The starting design is a minibinder of 68 residues that lays two helices against its target, a VOC family protein from Halobacteria.

Target sequence: MTDPTAHHVGITVSDLEAVLPFYRDVLGLEVVDRFAVGGEAFAEAVDIERARGEFAHLEADDCRIELVEYDPEARASPATGLNQAGAIHIGLTVDDLENFVAGLPDDVDTLSEPRTTDSGTTICFLRDPEQNLVELLEA

Starting design: SEEAERAKRRRILEKSAMETAPYFTELIRKLREKARKSGKKEDWEKLYLAMDRFAKLMARRFAKIEAQ

Backbone model:
Amino acid sequence: MTDPTAHHVGITVSDLEAVLPFYRDVLGLEVVDRFAVGGEAFAEAVDIERARGEFAHLEADDCRIELVEYDPEARASPATGLNQAGAIHIGLTVDDLENFVAGLPDDVDTLSEPRTTDSGTTICFLRDPEQNLVELLEA
Amino acid sequence: SEEAERAKRRRILEKSAMETAPYFTELIRKLREKARKSGKKEDWEKLYLAMDRFAKLMARRFAKIEAQ
Repeated sequence: MTDPTAHHVGITVSDLEAVLPFYRDVLGLEVVDRFAVGGEAFAEAVDIERARGEFAHLEADDCRIELVEYDPEARASPATGLNQAGAIHIGLTVDDLENFVAGLPDDVDTLSEPRTTDSGTTICFLRDPEQNLVELLEA
Repeated sequence: SEEAERAKRRRILEKSAMETAPYFTELIRKLREKARKSGKKEDWEKLYLAMDRFAKLMARRFAKIEAQ
């Protein structure tokens, strides 16, 4: 087989240790690997001079999410608008979205209360600590 | 070897579970303080939801560790 298959979705963060608890504890995703990468080949591969990366891989069933913090950093706030071309978010399913959202810590931002669309799907968007968007969908 | 890889996976999962416990302990402490101050039914309910979620998440995590 020569066609690519999915491996992960990557999210660059400025402070991995500060962001990780949102995915691990608030979303309940399983941390399956932690590692650091550096060296000339890595720096060339990512096109960042003298790059180092700190990585966490989390699994949500069949989906792997990579959180990565780079050094040197180029700090920037995450994009805030879903309707901006180039905007990216991840989607995760939950069993009971109303109950899940009701149980969120006070400091977790949502874009709205859970809403049911015309297709019958109930959705709610969360912001992680660095304002990256995560869509929750009721299965 | 497969045994070595399973042992590594187990250690990563164990470390992650140990990091989750203090997160929830602190969240529950804050929610309890808020509920005690406010006396509001909503604040007590949020505390109980957090406690329930902590128990279920930890049970799921330890089940995965034992399955390695």

In the first helix, the binder's Ile12 and Ser16 rest on the target strand around Val31, while its Glu19, Thr20, Tyr23 and Phe24 gather at the target's helical Arg24 and Asp25. The second helix reaches from the target's Asp106 loop to its Glu30. All structures and outcomes here are computed, not measured in experiments. Each step makes substitutions in the best design so far and is compared with it.

## Step 1: Ser16

With aspartate in place of Ser16, would you predict a stronger or weaker binder?

Result: Much weaker, in the model. Serine packs against the target's Val31, whereas the variant has no reliable pose. A charge may be hard to accommodate against that nonpolar side chain.

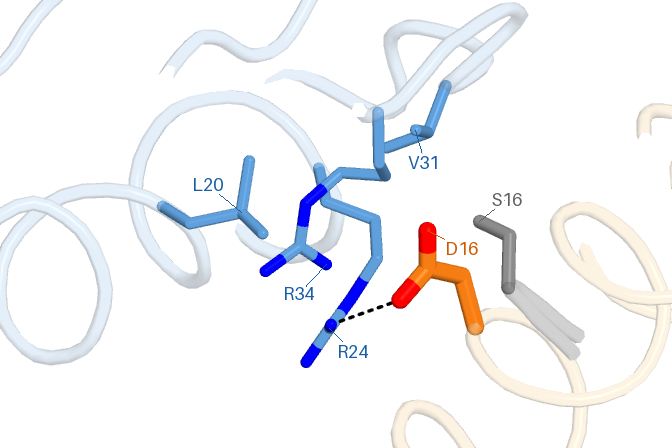
Aspartate in place of Ser16 near the target's Arg24 and Val31, with the old side chain gray, the new one orange and target residues blue. Throughout, dashed lines are the polar contacts of just the one model drawn; some don't hold up in repeat predictions, and the text doesn't count them.

## Step 2: Leu31, Lys64, Ala67

Do alanine in place of Leu31, arginine in place of Lys64 and glutamate in place of Ala67 strengthen the binder's hold?

Result: Yes, predicted binding strengthens, and all three carry forward. Arg64 keeps lysine's packing on the target's Glu30 and adds a salt bridge to it, while the binder's Arg61 loses its own. Positions 31 and 67 make no lasting contact, but the credit cannot be divided.

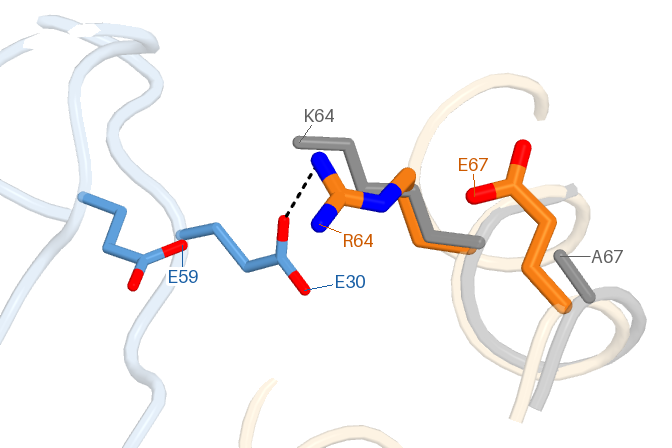
Arginine in place of Lys64 and glutamate in place of Ala67, with the target's Glu30 and Glu59.

## Step 3: Glu19, Thr20, Phe24

Do tyrosine in place of Glu19, histidine in place of Thr20 and asparagine in place of Phe24 help binding, hinder it, or neither?

Result: A large predicted hindrance. Originally, Glu19 forms a salt bridge with the target's Arg24, Thr20 hydrogen-bonds to its Arg24 and Asp25, and Phe24 packs on that aspartate. With all three replaced, no dependable pose emerges.

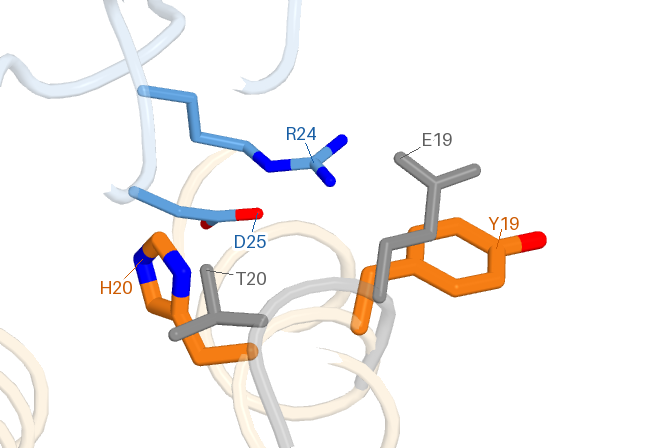
Histidine in place of Thr20 and tyrosine in place of Glu19, with the target's Arg24 and Asp25.

## Step 4: Glu19, Leu27

Does the variant with phenylalanine in place of Glu19 and alanine in place of Leu27 enhance binding?

Result: No, it sharply reduces computed binding. The uncharged ring cannot replace the salt bridge and only grazes the target's Arg24 and Asp25. Alanine scarcely reaches the target's Pro105, where leucine packed.

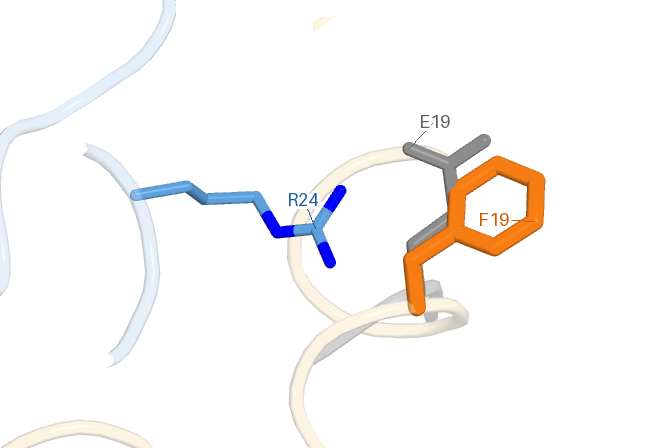
Phenylalanine in place of Glu19, with the target's Arg24.

## Step 5: Arg9, Leu27, Leu49

Would you expect isoleucine in place of Arg9, phenylalanine in place of Leu27 and tyrosine in place of Leu49 to loosen the hold?

Result: Yes, the modelled hold loosens greatly. Position 9 loses the target's Val32, while Phe27 still packs on its Pro105. Tyr49 trades the target's Ala102 for Asn99 and Phe100, but the binder's Phe24 leaves the target's Asp25. The bulkier rings may shift the fit.

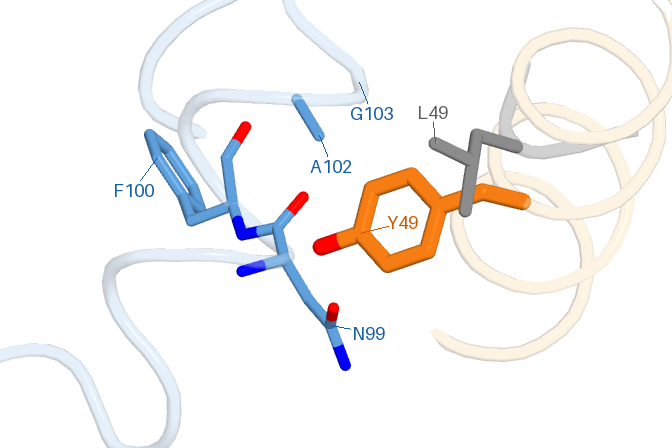
Tyrosine in place of Leu49, with the target's Asn99, Phe100, Ala102 and Gly103.

## Step 6: Lys8, Lys34, Leu49

What do tyrosine in place of Lys8, glutamate in place of Lys34 and alanine in place of Leu49 do to the strength of the complex?

Result: They are predicted to weaken it. Lys8's salt bridge to the target's Asp33 becomes a hydrogen bond, and Lys34's bridge to its Asp106 disappears. Alanine also gives up leucine's packing on the target's Ala102 and Gly103. Any of these losses could matter.

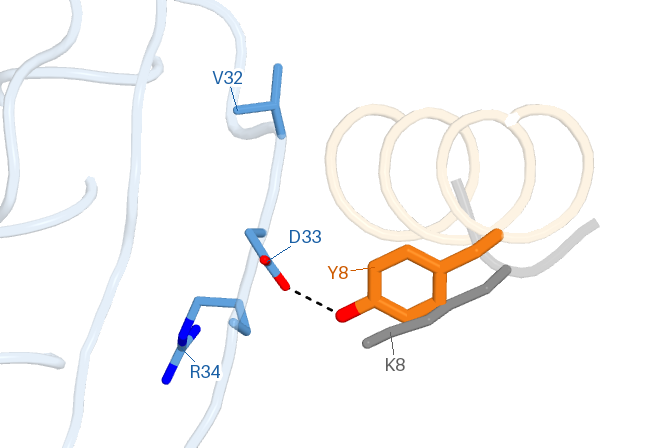
Tyrosine in place of Lys8, with the target's Val32, Asp33 and Arg34.

## Step 7: Lys8, Arg53

With arginine in place of Lys8 and glutamine in place of Arg53, is the binder stronger or weaker?

Result: Stronger, as predicted, and both carry forward. Arg8 keeps the salt bridge to the target's Asp33 and adds a hydrogen bond to its Arg34 backbone. Gln53 gives up backbone hydrogen bonds to the target's Val26 and Leu27, while the binder's Arg61 regains its bridge to the target's Glu30. Neither substitution is tested alone.

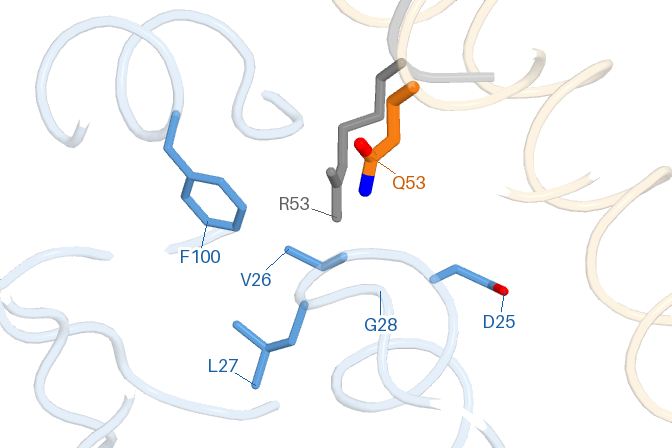
Glutamine in place of Arg53, with the target's Asp25, Val26, Leu27 and Gly28.

## Step 8: Tyr23, Lys34, Leu49

Do aspartate in place of Tyr23, arginine in place of Lys34 and alanine in place of Leu49 strengthen the hold?

Result: No, predicted binding gets far weaker, with no settled pose. Tyr23 had packed on the target's Pro21 and Asp25, and an aspartate there may repel the latter. Arginine keeps position 34 positive, but alanine shortens the side chain that packed on the target's Ala102 and Gly103.

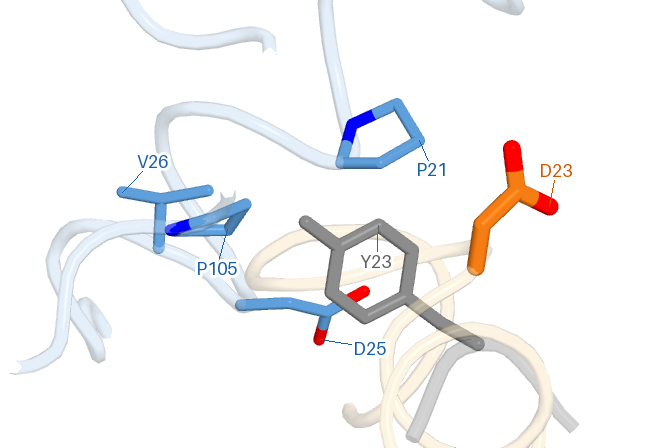
Aspartate in place of Tyr23, laid onto the earlier pose, with the target's Pro21 and Asp25.

## Step 9: Ile12, Phe24, Arg60

What is your verdict on glutamine in place of Ile12, alanine in place of Phe24 and isoleucine in place of Arg60?

Result: A major hindrance to modelled binding. The original residues pack on the target's Asp33, pack on its Asp25 and hydrogen-bond to its Gly28 backbone, respectively. The variant cannot be placed reliably, and no single substitution can be blamed.

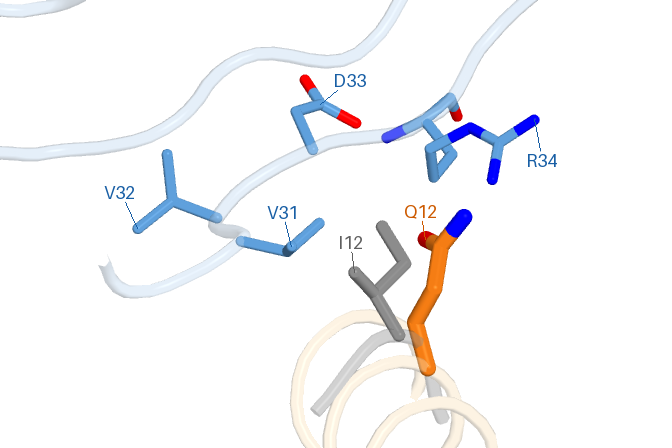
Glutamine in place of Ile12, laid onto the earlier pose, with the target's Val31, Val32 and Asp33.

## Step 10: Arg8, Tyr23

Do glutamine in place of Arg8 and arginine in place of Tyr23 enhance binding?

Result: No, they greatly reduce predicted binding. Gln8 loses the links to the target's Asp33 and Arg34. Arg23 gains a salt bridge to the target's Asp25, but also brings positive charge close to its Arg24, which may offset the gain.

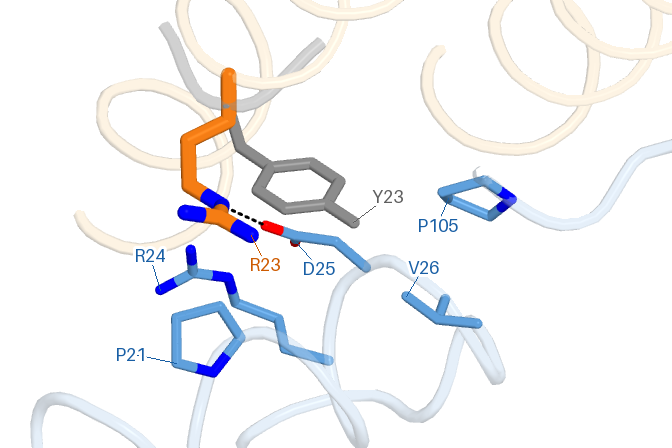
Arginine in place of Tyr23, with the target's Pro21, Arg24 and Asp25.

## Step 11: Met18

Would you expect proline in place of Met18 to loosen the hold?

Result: Yes, the computed hold loosens drastically. Methionine has no lasting target contact, yet the variant has no reliable pose. Proline lacks the backbone hydrogen that a helix needs, so it probably distorts the stretch carrying the binder's Glu19 and Thr20.

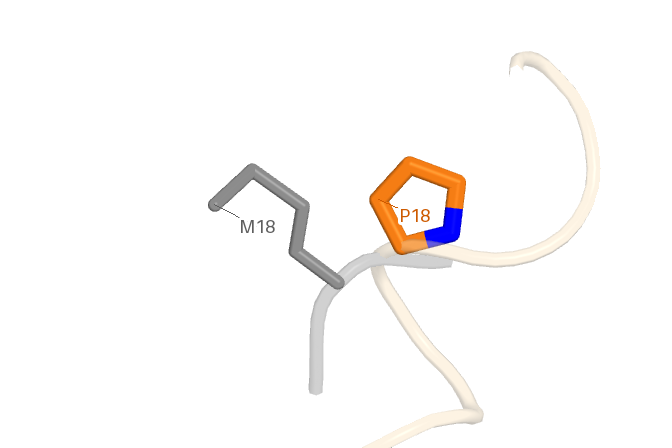
Proline in place of Met18, with no target residue close enough to draw.

## Step 12: Leu49, Arg64

What do isoleucine in place of Leu49 and threonine in place of Arg64 do to the complex?

Result: They weaken it, in the prediction. Ile49 keeps leucine's contacts and adds the target's Asn99, and Thr64 adds a hydrogen bond to its Glu30. However, the binder's Tyr23 and Phe24 leave the target's Pro21 and Asp25 respectively, which may outweigh those additions.

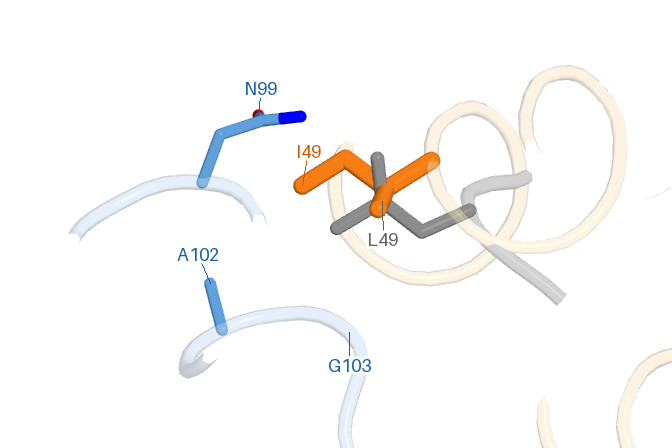
Isoleucine in place of Leu49, with the target's Asn99, Ala102 and Gly103.

## Step 13: Glu19

With isoleucine in place of Glu19, is the binder stronger or weaker?

Result: Far weaker by prediction, with no dependable pose. Glutamate sits near the target's like-charged Glu17, but forms a salt bridge with its Arg24. This lone substitution suggests that the attraction matters more than the repulsion.

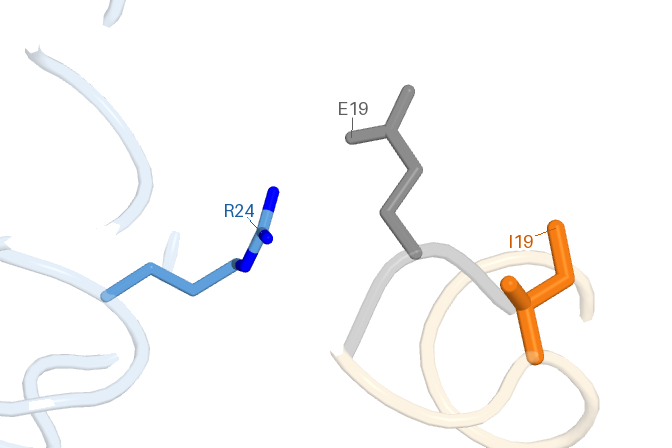
Isoleucine in place of Glu19, laid onto the earlier pose, with the target's Arg24.

## Step 14: Arg64

Does histidine in place of Arg64 strengthen the hold?

Result: No, modelled binding gets much weaker. Arginine packs on the target's Glu30, while the variant has no settled pose. Shorter and mostly uncharged, histidine may suit this acidic patch poorly, though that does not explain why the threonine variant suffers less.

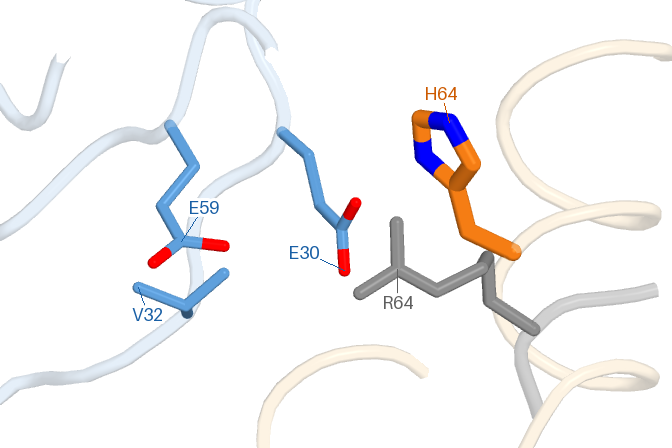
Histidine in place of Arg64, with the target's Glu30, Val32 and Glu59.

## Step 15: Leu57

Is isoleucine in place of Leu57 a help, a hindrance, or neither?

Result: A hindrance to predicted binding. Both residues pack on the target's Gly28, but the binder's Tyr23 loses the target's Pro21. Isoleucine branches closer to the backbone and may nudge the helices, although the contacts do not settle the cause.

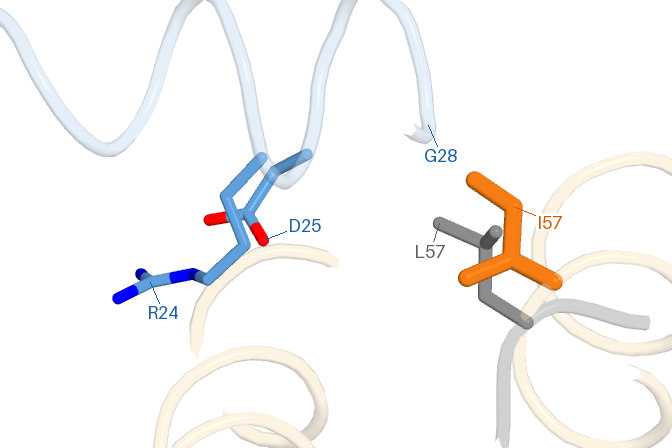
Isoleucine in place of Leu57, with the target's Arg24, Asp25 and Gly28.

## Step 16: Pro22

Does the variant with alanine in place of Pro22 enhance binding?

Result: Yes, it enhances computed binding and carries forward. Neither residue makes a lasting target contact. Alanine favors helices, so it plausibly steadies the turn between the binder's Thr20 and Tyr23.

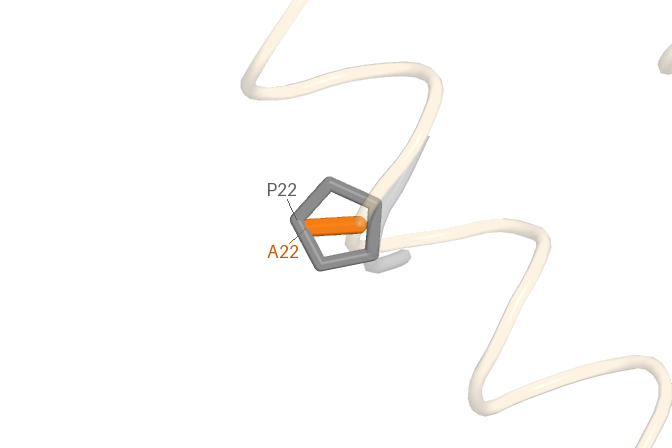
Alanine in place of Pro22, with no target residue close enough to draw.

## Step 17: Thr20, Tyr23

Would you expect tyrosine in place of Thr20 and leucine in place of Tyr23 to loosen the hold?

Result: Yes, the predicted hold loosens severely, leaving no reliable pose. A large ring may not fit where threonine hydrogen-bonds to the target's Arg24 and Asp25, and leucine may not reproduce tyrosine's packing on its Pro21 and Asp25.

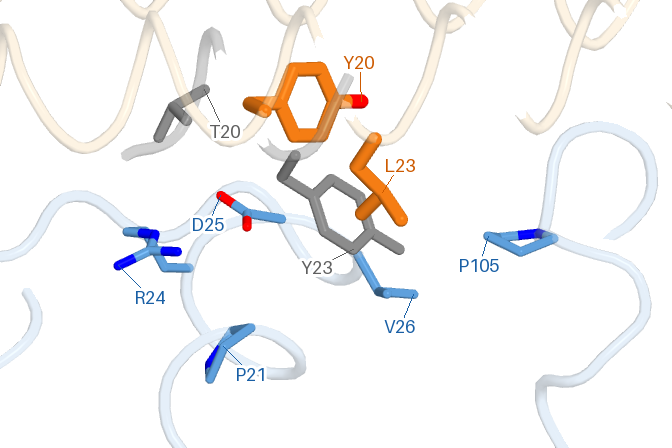
Tyrosine in place of Thr20 and leucine in place of Tyr23, with the target's Pro21, Arg24 and Asp25.

## Step 18: Glu19, Arg64

What do isoleucine in place of Glu19 and tyrosine in place of Arg64 do to the complex?

Result: They greatly weaken the modelled complex. Ile19 packs on the target's Arg24, and Tyr64 on its Glu30 and Val32, but their predecessors' salt bridges to its Arg24 and Glu59 are gone. Packing apparently does not make up for them.

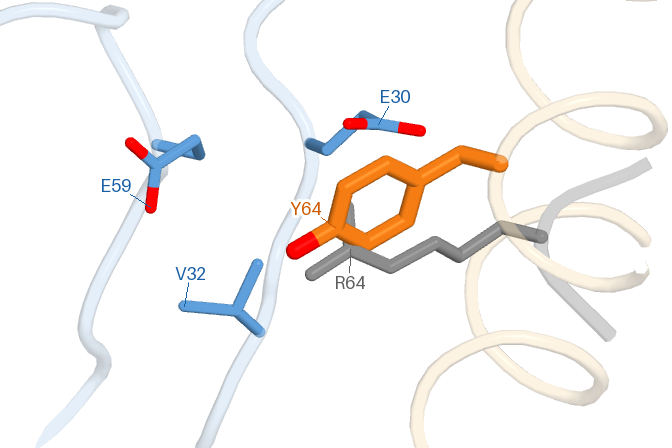
Tyrosine in place of Arg64, with the target's Glu30, Val32 and Glu59.

## Step 19: Leu27

With asparagine in place of Leu27, is the binder stronger or weaker?

Result: Neither; predicted binding is comparable, and leucine stays. Asparagine only brushes the target's Pro105, while the binder's Lys34 and Lys46 gain packing nearby. Leucine's contact seems dispensable, which points toward Glu19 as the costlier loss in step 4.

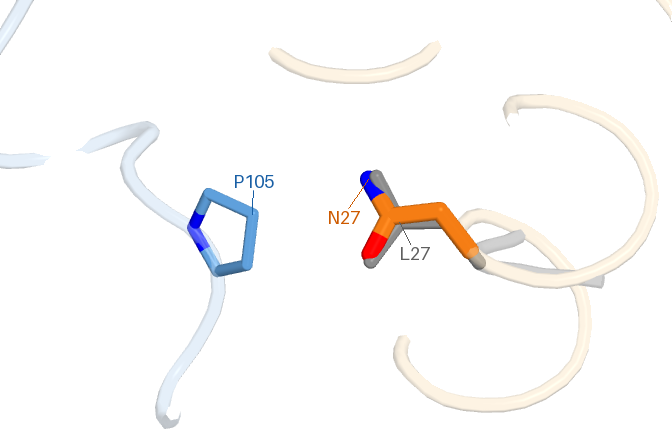
Asparagine in place of Leu27, with the target's Pro105.

## What this target wants

The best design overall combines steps 2, 7 and 16. It is predicted to bind far better than the start, with a confidently modelled interface.

Final design: SEEAERARRRRILEKSAMETAAYFTELIRKAREKARKSGKKEDWEKLYLAMDQFAKLMARRFARIEEQ

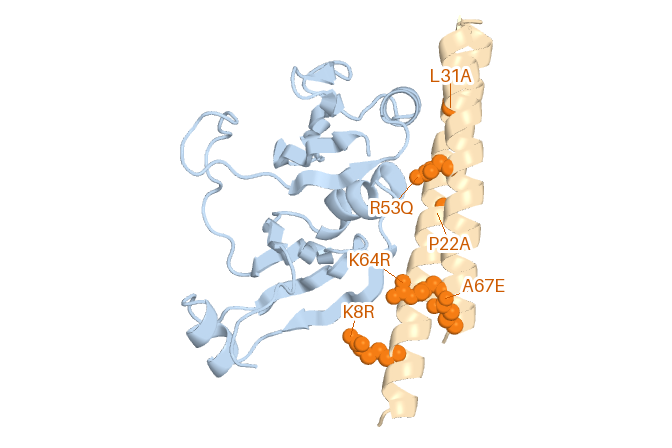
The whole final complex, with the target pale blue, the binder pale orange and side chains that differ from the start as orange spheres.

Around the target's Pro21, Arg24 and Asp25, the predictions favor a binder with acidic Glu19, small hydrogen-bonding Thr20, and aromatic Tyr23 and Phe24. The last three are changed only in combinations, so their individual roles are less certain.

The predictions also favor positive side chains facing the target's acids: Arg8 at Asp33, Arg64 at Glu30 and Glu59, and Lys34 and Lys46 at Asp106. Binder residues Ile12, Ser16, Leu49 and Leu57 supply close packing, while position 27 tolerates a polar residue.

The models disfavor removing the charge at binder position 19, aspartate at 16, histidine at 64 and isoleucine at 57. They also disfavor proline at 18 or 22, where an unbroken helix appears to matter even without direct target contact.